# Shaping a nanobody against 2-isopropylmalate synthase

A lone aromatic residue, a phenylalanine on a strand, stands out in this site on 2-isopropylmalate synthase from Methanosarcinales. The site also includes a helix mixing hydrophobic and acidic side chains, and a loop carrying a glycine and a valine.

Target sequence: MGKGSKREQAITLKEVSVMTGNIITPTAAVKAIIDGEEHIEANTGVGPVDAALGTLESMLGERFKVKIRDFKIAAISGGSDALAEVIIGVEDENGRTVTARAAREDIVMASVEAFVTGINRLISIDR

Starting nanobody: QVQLVESGGGSVQAGGSLRLSCAASGYLPFNSGMAWFRQAPGKGDERVAVIARYSDYINYADSVKGRFTISQDNAKNTVYLQMNSLKPEDTALYYCASGVFRGGEWRYDNWGQGTQVTVSS

Folding the sequences together gives this model.
């Protein structure tokens, strides 16, 4: 029972919410399953992506000893169905790096998915 | 341990322009940004501009809006301050700082030595 998950899936995002406005400090709340346990954290940022990724970095960076080394946003397609591609470089304490990508209509979700994917890949390298 | 080195200061007549550079070495976290501060003789420090490393967040002091532009080149780990329409009251030691946005505010923990800007009447 309960099986099947790979070691590289130690982190699963469950909920991401972001609050922002014209004069409100952006805030993000994140719920994730980390090594089978539920964790919830919220933080502010200078923008919605910054709030979301800053919250994830706070939840995961010290726990897994990883850092964000690079972050880029690019559009994949145009028009009303445009996707944003996020590319994140993630580095562990030994200097190993991975580059992870995600594309979504919602740049916040693309950002958090790319980061979690990168961390999960780094963790699986140790095994 | 981030180290910051400024350059581009000098003397210029009122109405002139200068471009300052601040090169950073070391790790800057995702929620980091860089700022330009200035200290005029006999006055306290003023944050002139701040730019977040990985967002489009930029903020200027009212005293320089429309005249100064902050920008960055993340591949070179460098921020710039383009200073146009300079006035004698812009005379100051300009220095950069790096920090993180936390708790709803910027918190600066690395500081450069600064570069002098002098604007003559």

Every complex here is a computer model, so structures and binding outcomes alike are predicted rather than measured. Numbering runs sequentially along each chain, without an antibody scheme.

At the start, the binder's CDR1 lies against the target's helix (D50, L53, E57) and strand (K67 to F71). CDR2 reaches target F71 and V46, while CDR3 covers T25 and T44 to V46. Each candidate edits the current lead, initially the starting nanobody, and replaces it only by ranking better.

## 1. Y27->F + F30->Y

Y27->F + F30->Y, both in CDR1, ranks far worse than the start. Binder Y27 normally rests against target K67 and R69 and hydrogen-bonds to E57 and the I68 backbone, while F30 nestles among target D50, L53, I68 and F71.

The candidate has no reliable placement on the target. Losing a bonding hydroxyl could hurt, as could pushing a new one into a mostly hydrophobic pocket, but this pair cannot separate the effects.

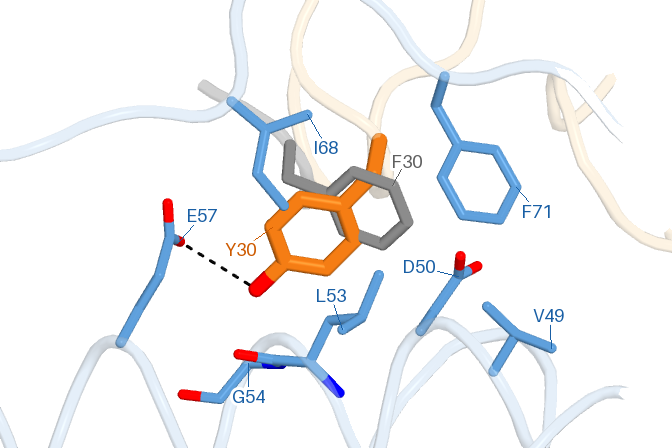
Binder F30->Y among target D50, L53, I68 and F71, with the old side chain gray, the new one orange and target residues blue. The close-ups each come from a single predicted structure, whose polar contacts are dashed; the text follows the consensus of the predictions, so the two can differ.

## 2. F101->N

With F101->N in CDR3, the design ranks worse. The phenylalanine lies over target T25, G45 and V46, where glycine's lack of a side chain lets a flat ring approach the backbone. The new binding arrangement is uncertain, but small, polar asparagine probably cannot cover that surface.

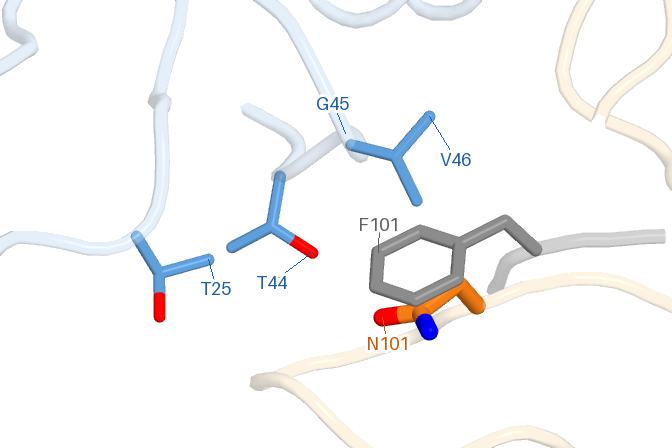
Binder F101->N beside target T25, T44, G45 and V46.

## 3. Y57->D

The CDR2 edit Y57->D ranks worse. Binder Y57 leans on target V46, and the aspartate version cannot be placed with confidence. A short, charged side chain is plausibly a poor partner for valine's methyl groups.

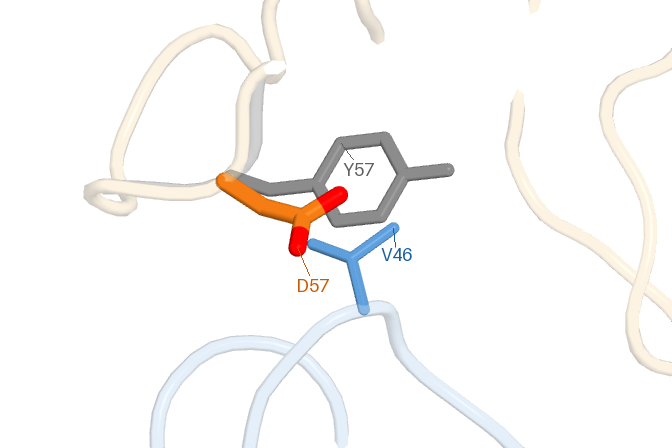
Binder Y57->D beside target V46.

## 4. A52->G

Trimming CDR2 with A52->G leaves the ranking about the same, so alanine stays. It only grazes target V46, and glycine makes no consistent contact. Elsewhere, binder N31 gains contact with target G54, while binder Y27 loses its packing on target R69. The alanine methyl seems to contribute little.

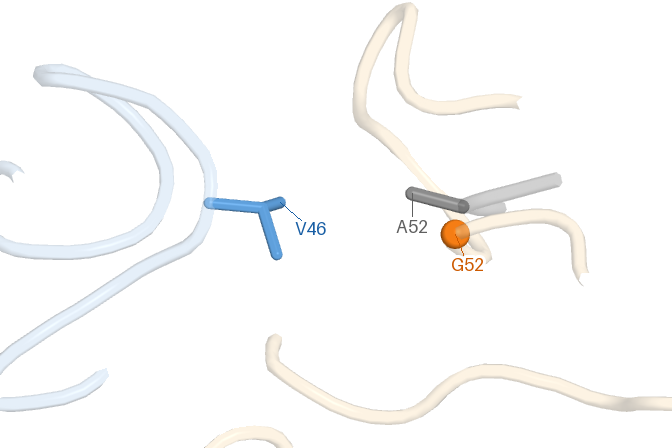
Binder A52->G near target V46.

## 5. Y27->W + Y54->F

Y27->W + Y54->F ranks better and becomes the current lead. In CDR1, tryptophan gives up the hydrogen bonds to target E57 and I68, keeps contact with K67 and R69, and reaches E91. Its broad ring may suit the long carbon stems of those charged residues.

In CDR2, F54 meets target F71 just as tyrosine does, so that contact needs no hydroxyl. Both edits carry forward, though neither can be credited alone.

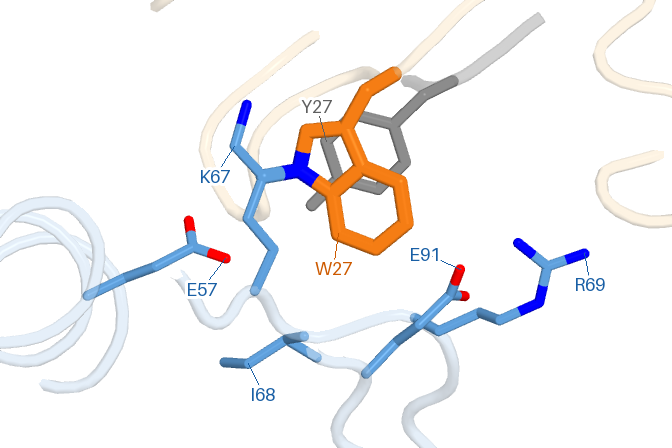
Binder Y27->W with target E57, K67, I68, R69 and E91.

## 6. F30->I

F30->I ranks far worse than the current lead. There, this CDR1 ring sits among target V49, D50, L53, I68 and F71, between helix and strand, and its backbone hydrogen-bonds to E57. Isoleucine yields no convincing complex. Although hydrophobic, it is shorter and branches near the backbone, so it probably fills the pocket poorly.

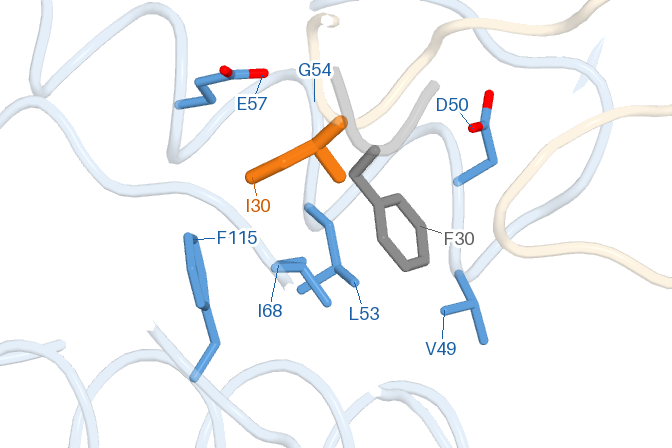
Binder F30->I among target V49, D50, L53, I68 and F115.

## 7. Y57->E + R102->K

Pairing Y57->E in CDR2 with R102->K in CDR3 gives a candidate that ranks worse. Glutamate still touches target V46, and binder S55 gains a hydrogen bond to target D50. Binder R102 only brushes target N43, T44 and S58, and lysine keeps faint contact with N43 and T44. Trading a ring for a charge beside valine is the likelier cost, though the edits are not separated.

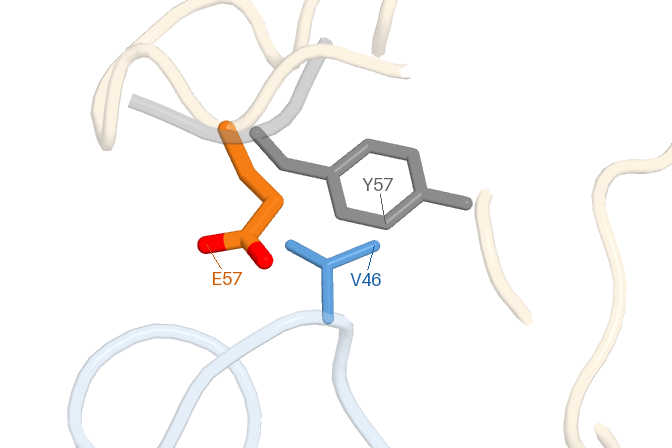
Binder Y57->E beside target V46.

## 8. F30->P

The candidate carrying F30->P ranks far worse. Proline removes the aromatic ring from the pocket around target L53, I68 and F71, and no dependable pose emerges. It also restricts the backbone and lacks an amide hydrogen, which could disturb CDR1 and its bond to target E57.

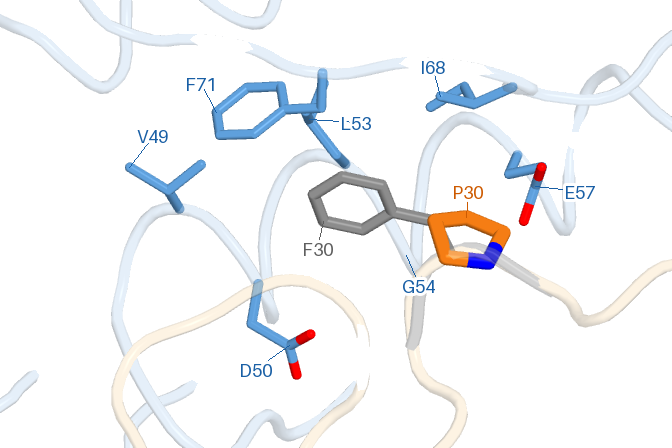
Binder F30->P, laid onto the earlier design's pose, among target L53, E57, I68 and F71.

## 9. F30->Y

On its own, F30->Y ranks far worse. Tyrosine keeps the ring that fits against target V49, L53, I68 and F71, yet the model cannot settle on a complex. The pocket may lack room or a bonding partner for the hydroxyl. This edit could therefore account for candidate 1, though Y27->F remains untested alone.

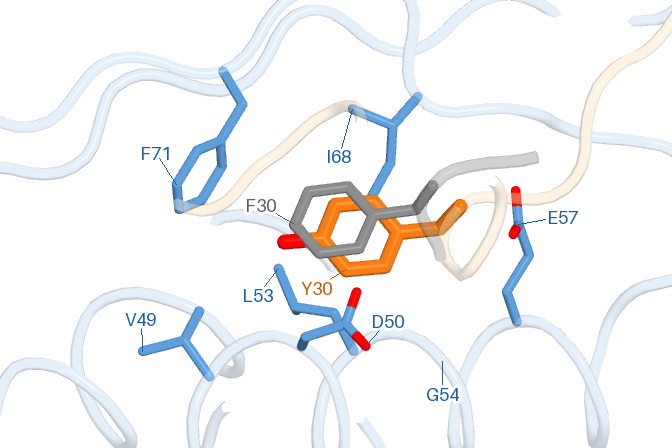
Binder F30->Y among target V49, D50, L53, I68 and F71.

## 10. G104->D

G104->D in CDR3 ranks better and joins W27 and F54 in the current lead. Glycine's backbone hydrogen-bonds to target T44, whereas aspartate only skims T25, so these contacts do not explain the gain. In the new lead, T44 has a backbone partner in binder G103. Replacing a flexible glycine might steady the loop.

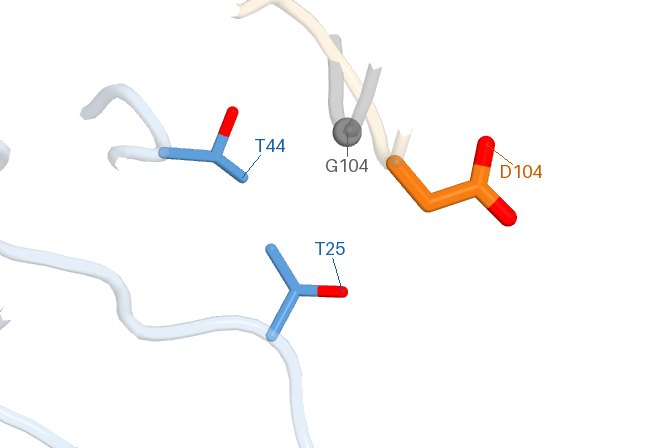
Binder G104->D near target T25 and T44.

## 11. Y57->P

Putting proline into CDR2 with Y57->P ranks worse. Both residues contact target V46, so merely touching the valine appears insufficient. Proline offers less surface than tyrosine and may also distort the loop.

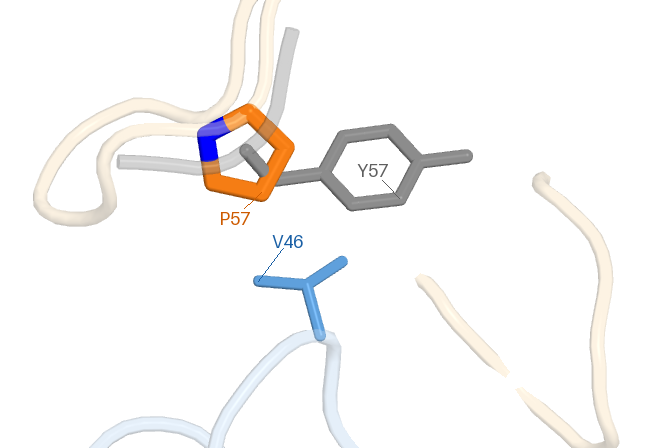
Binder Y57->P beside target V46.

## 12. F30->L

With F30->L, the candidate ranks far worse. No trustworthy arrangement replaces the ring's contacts with target V49, D50, L53, I68 and F71. Leucine branches farther from the backbone than isoleucine but fares similarly, suggesting that the pocket needs phenylalanine's flat shape as well as its hydrophobicity.

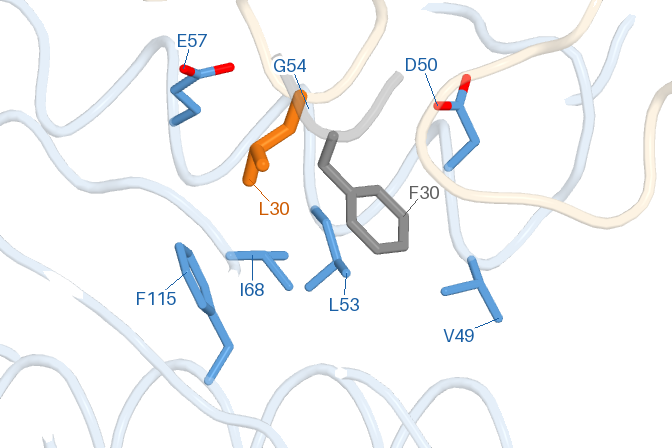
Binder F30->L among target V49, D50, L53, I68 and F115.

## 13. F54->I + F101->R

Together, F54->I + F101->R rank far worse. The pair removes the CDR2 ring against target F71 and the CDR3 ring over T25, G45 and V46, leaving the binder's position unresolved. Charged arginine may suit that loop poorly, consistent with the asparagine result, but losing ring-to-ring packing at F71 could matter too.

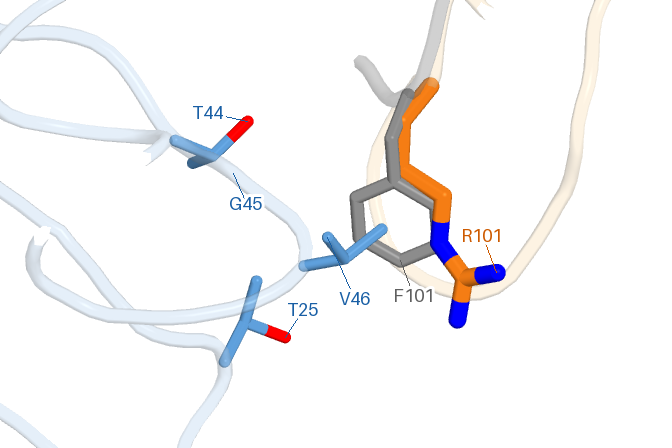
Binder F101->R beside target T25, T44, G45 and V46.

## 14. Y57->H + D104->L

The combination Y57->H + D104->L ranks worse. Histidine stays against target V46, and leucine makes fuller contact with target T25 than aspartate does. The smaller, more polar ring may cover valine less well, or aspartate may help CDR3 in ways its contacts do not show. Added packing alone does not ensure a better design.

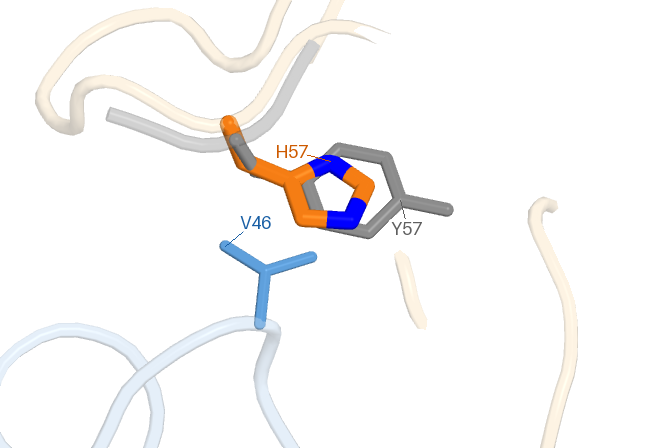
Binder Y57->H beside target V46.

## 15. W27->Y + Y57->E

W27->Y + Y57->E ranks worse than the current lead. In that lead, binder W27 lies along target K67, I68 and R69. Tyrosine rests on E57 and K67 and restores the hydrogen bonds to E57 and the I68 backbone, while the binder's new glutamate still meets target V46. Every replacement of Y57 has come with a worse ranking, so the reversion cannot be blamed by itself.

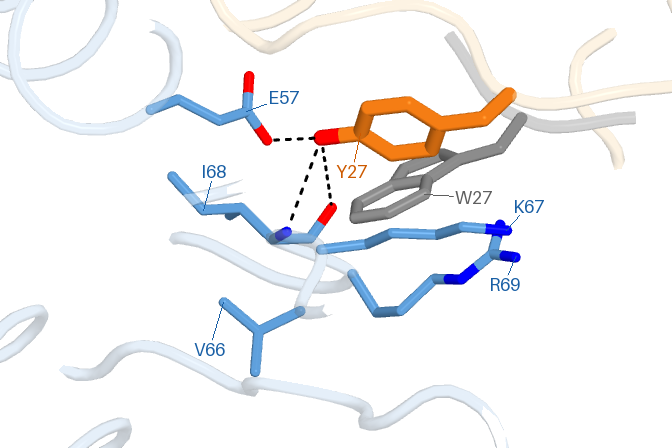
Binder W27->Y with target E57, V66, K67, I68 and R69.

## 16. S55->Y + G103->P

Combining S55->Y in CDR2 with G103->P in CDR3 ranks far worse. Serine makes only glancing contact with target V46, and glycine's backbone hydrogen-bonds to target T44. The candidate's pose is too uncertain to interpret. Tyrosine might crowd the target loop, and proline might disrupt the backbone bond.

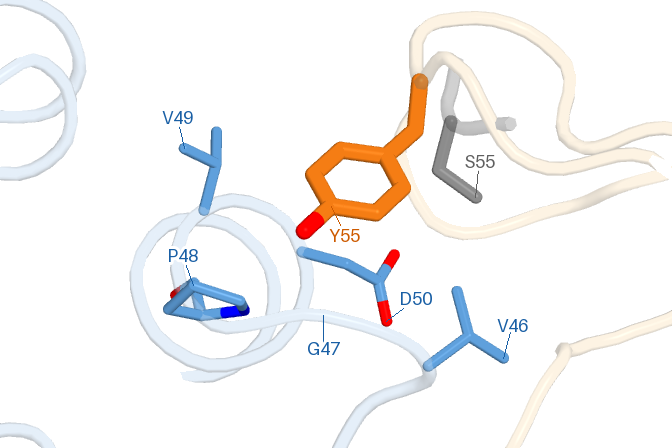
Binder S55->Y near target V46, G47, P48, V49 and D50.

## 17. W106->Y

The CDR3 edit W106->Y ranks better and is carried into the current lead. Both rings press against target V46, so the contacts offer no clear explanation. The smaller tyrosine may fit more comfortably around a valine shared with binder Y57 and F101.

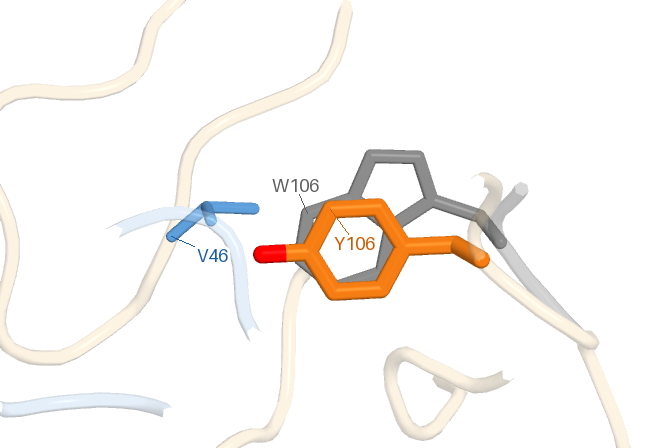
Binder W106->Y beside target V46.

## 18. N31->K

N31->K in CDR1 ranks far worse, so asparagine stays. It sits against G54 on the target helix. Lysine keeps that contact, adds packing on D50 and hydrogen-bonds to the T44 backbone, none of which explains the drop. Confining a long, charged side chain and stripping away its water may cost more than the new contacts return.

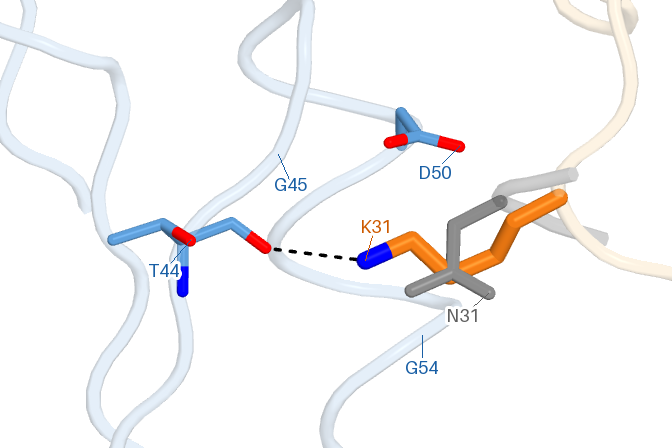
Binder N31->K with target T44, G45, D50 and G54.

## The resulting design and what the target wants

The best design overall is candidate 17, which carries Y27->W + Y54->F + G104->D + W106->Y. It ranks far better than the start and has a confidently predicted interface.

Final nanobody: QVQLVESGGGSVQAGGSLRLSCAASGWLPFNSGMAWFRQAPGKGDERVAVIARFSDYINYADSVKGRFTISQDNAKNTVYLQMNSLKPEDTALYYCASGVFRGDEYRYDNWGQGTQVTVSS

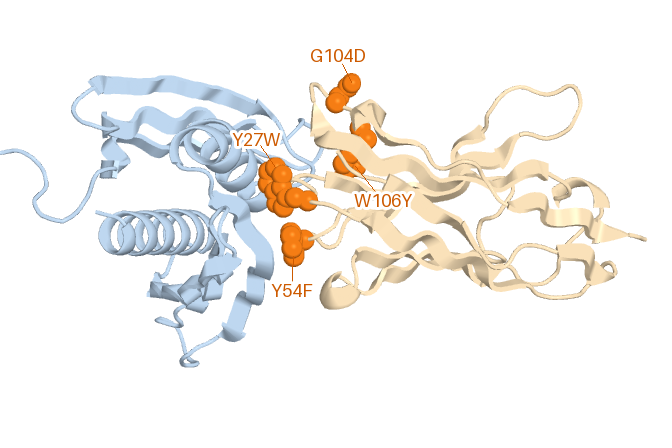
The whole final complex, with the target pale blue, the binder pale orange and side chains that differ from the start shown as orange spheres.

The predictions favor aromatic side chains fitted to particular patches. The clearest case is binder F30, between the target's helix and strand, where isoleucine, leucine, proline and tyrosine all rank far worse. Around target V46, they favor binder Y57, F101 and Y106. Along the strand, they favor W27 against target K67 and F54 against target F71, a gain seen only as a pair.

In supporting positions, the models favor a compact N31 against target G54, G103 with its backbone bond to target T44, and aspartate over glycine at 104. They argue against lysine at 31, against trading the rings at 57 and 101 for smaller or charged side chains, and against judging an edit only by the contacts it adds.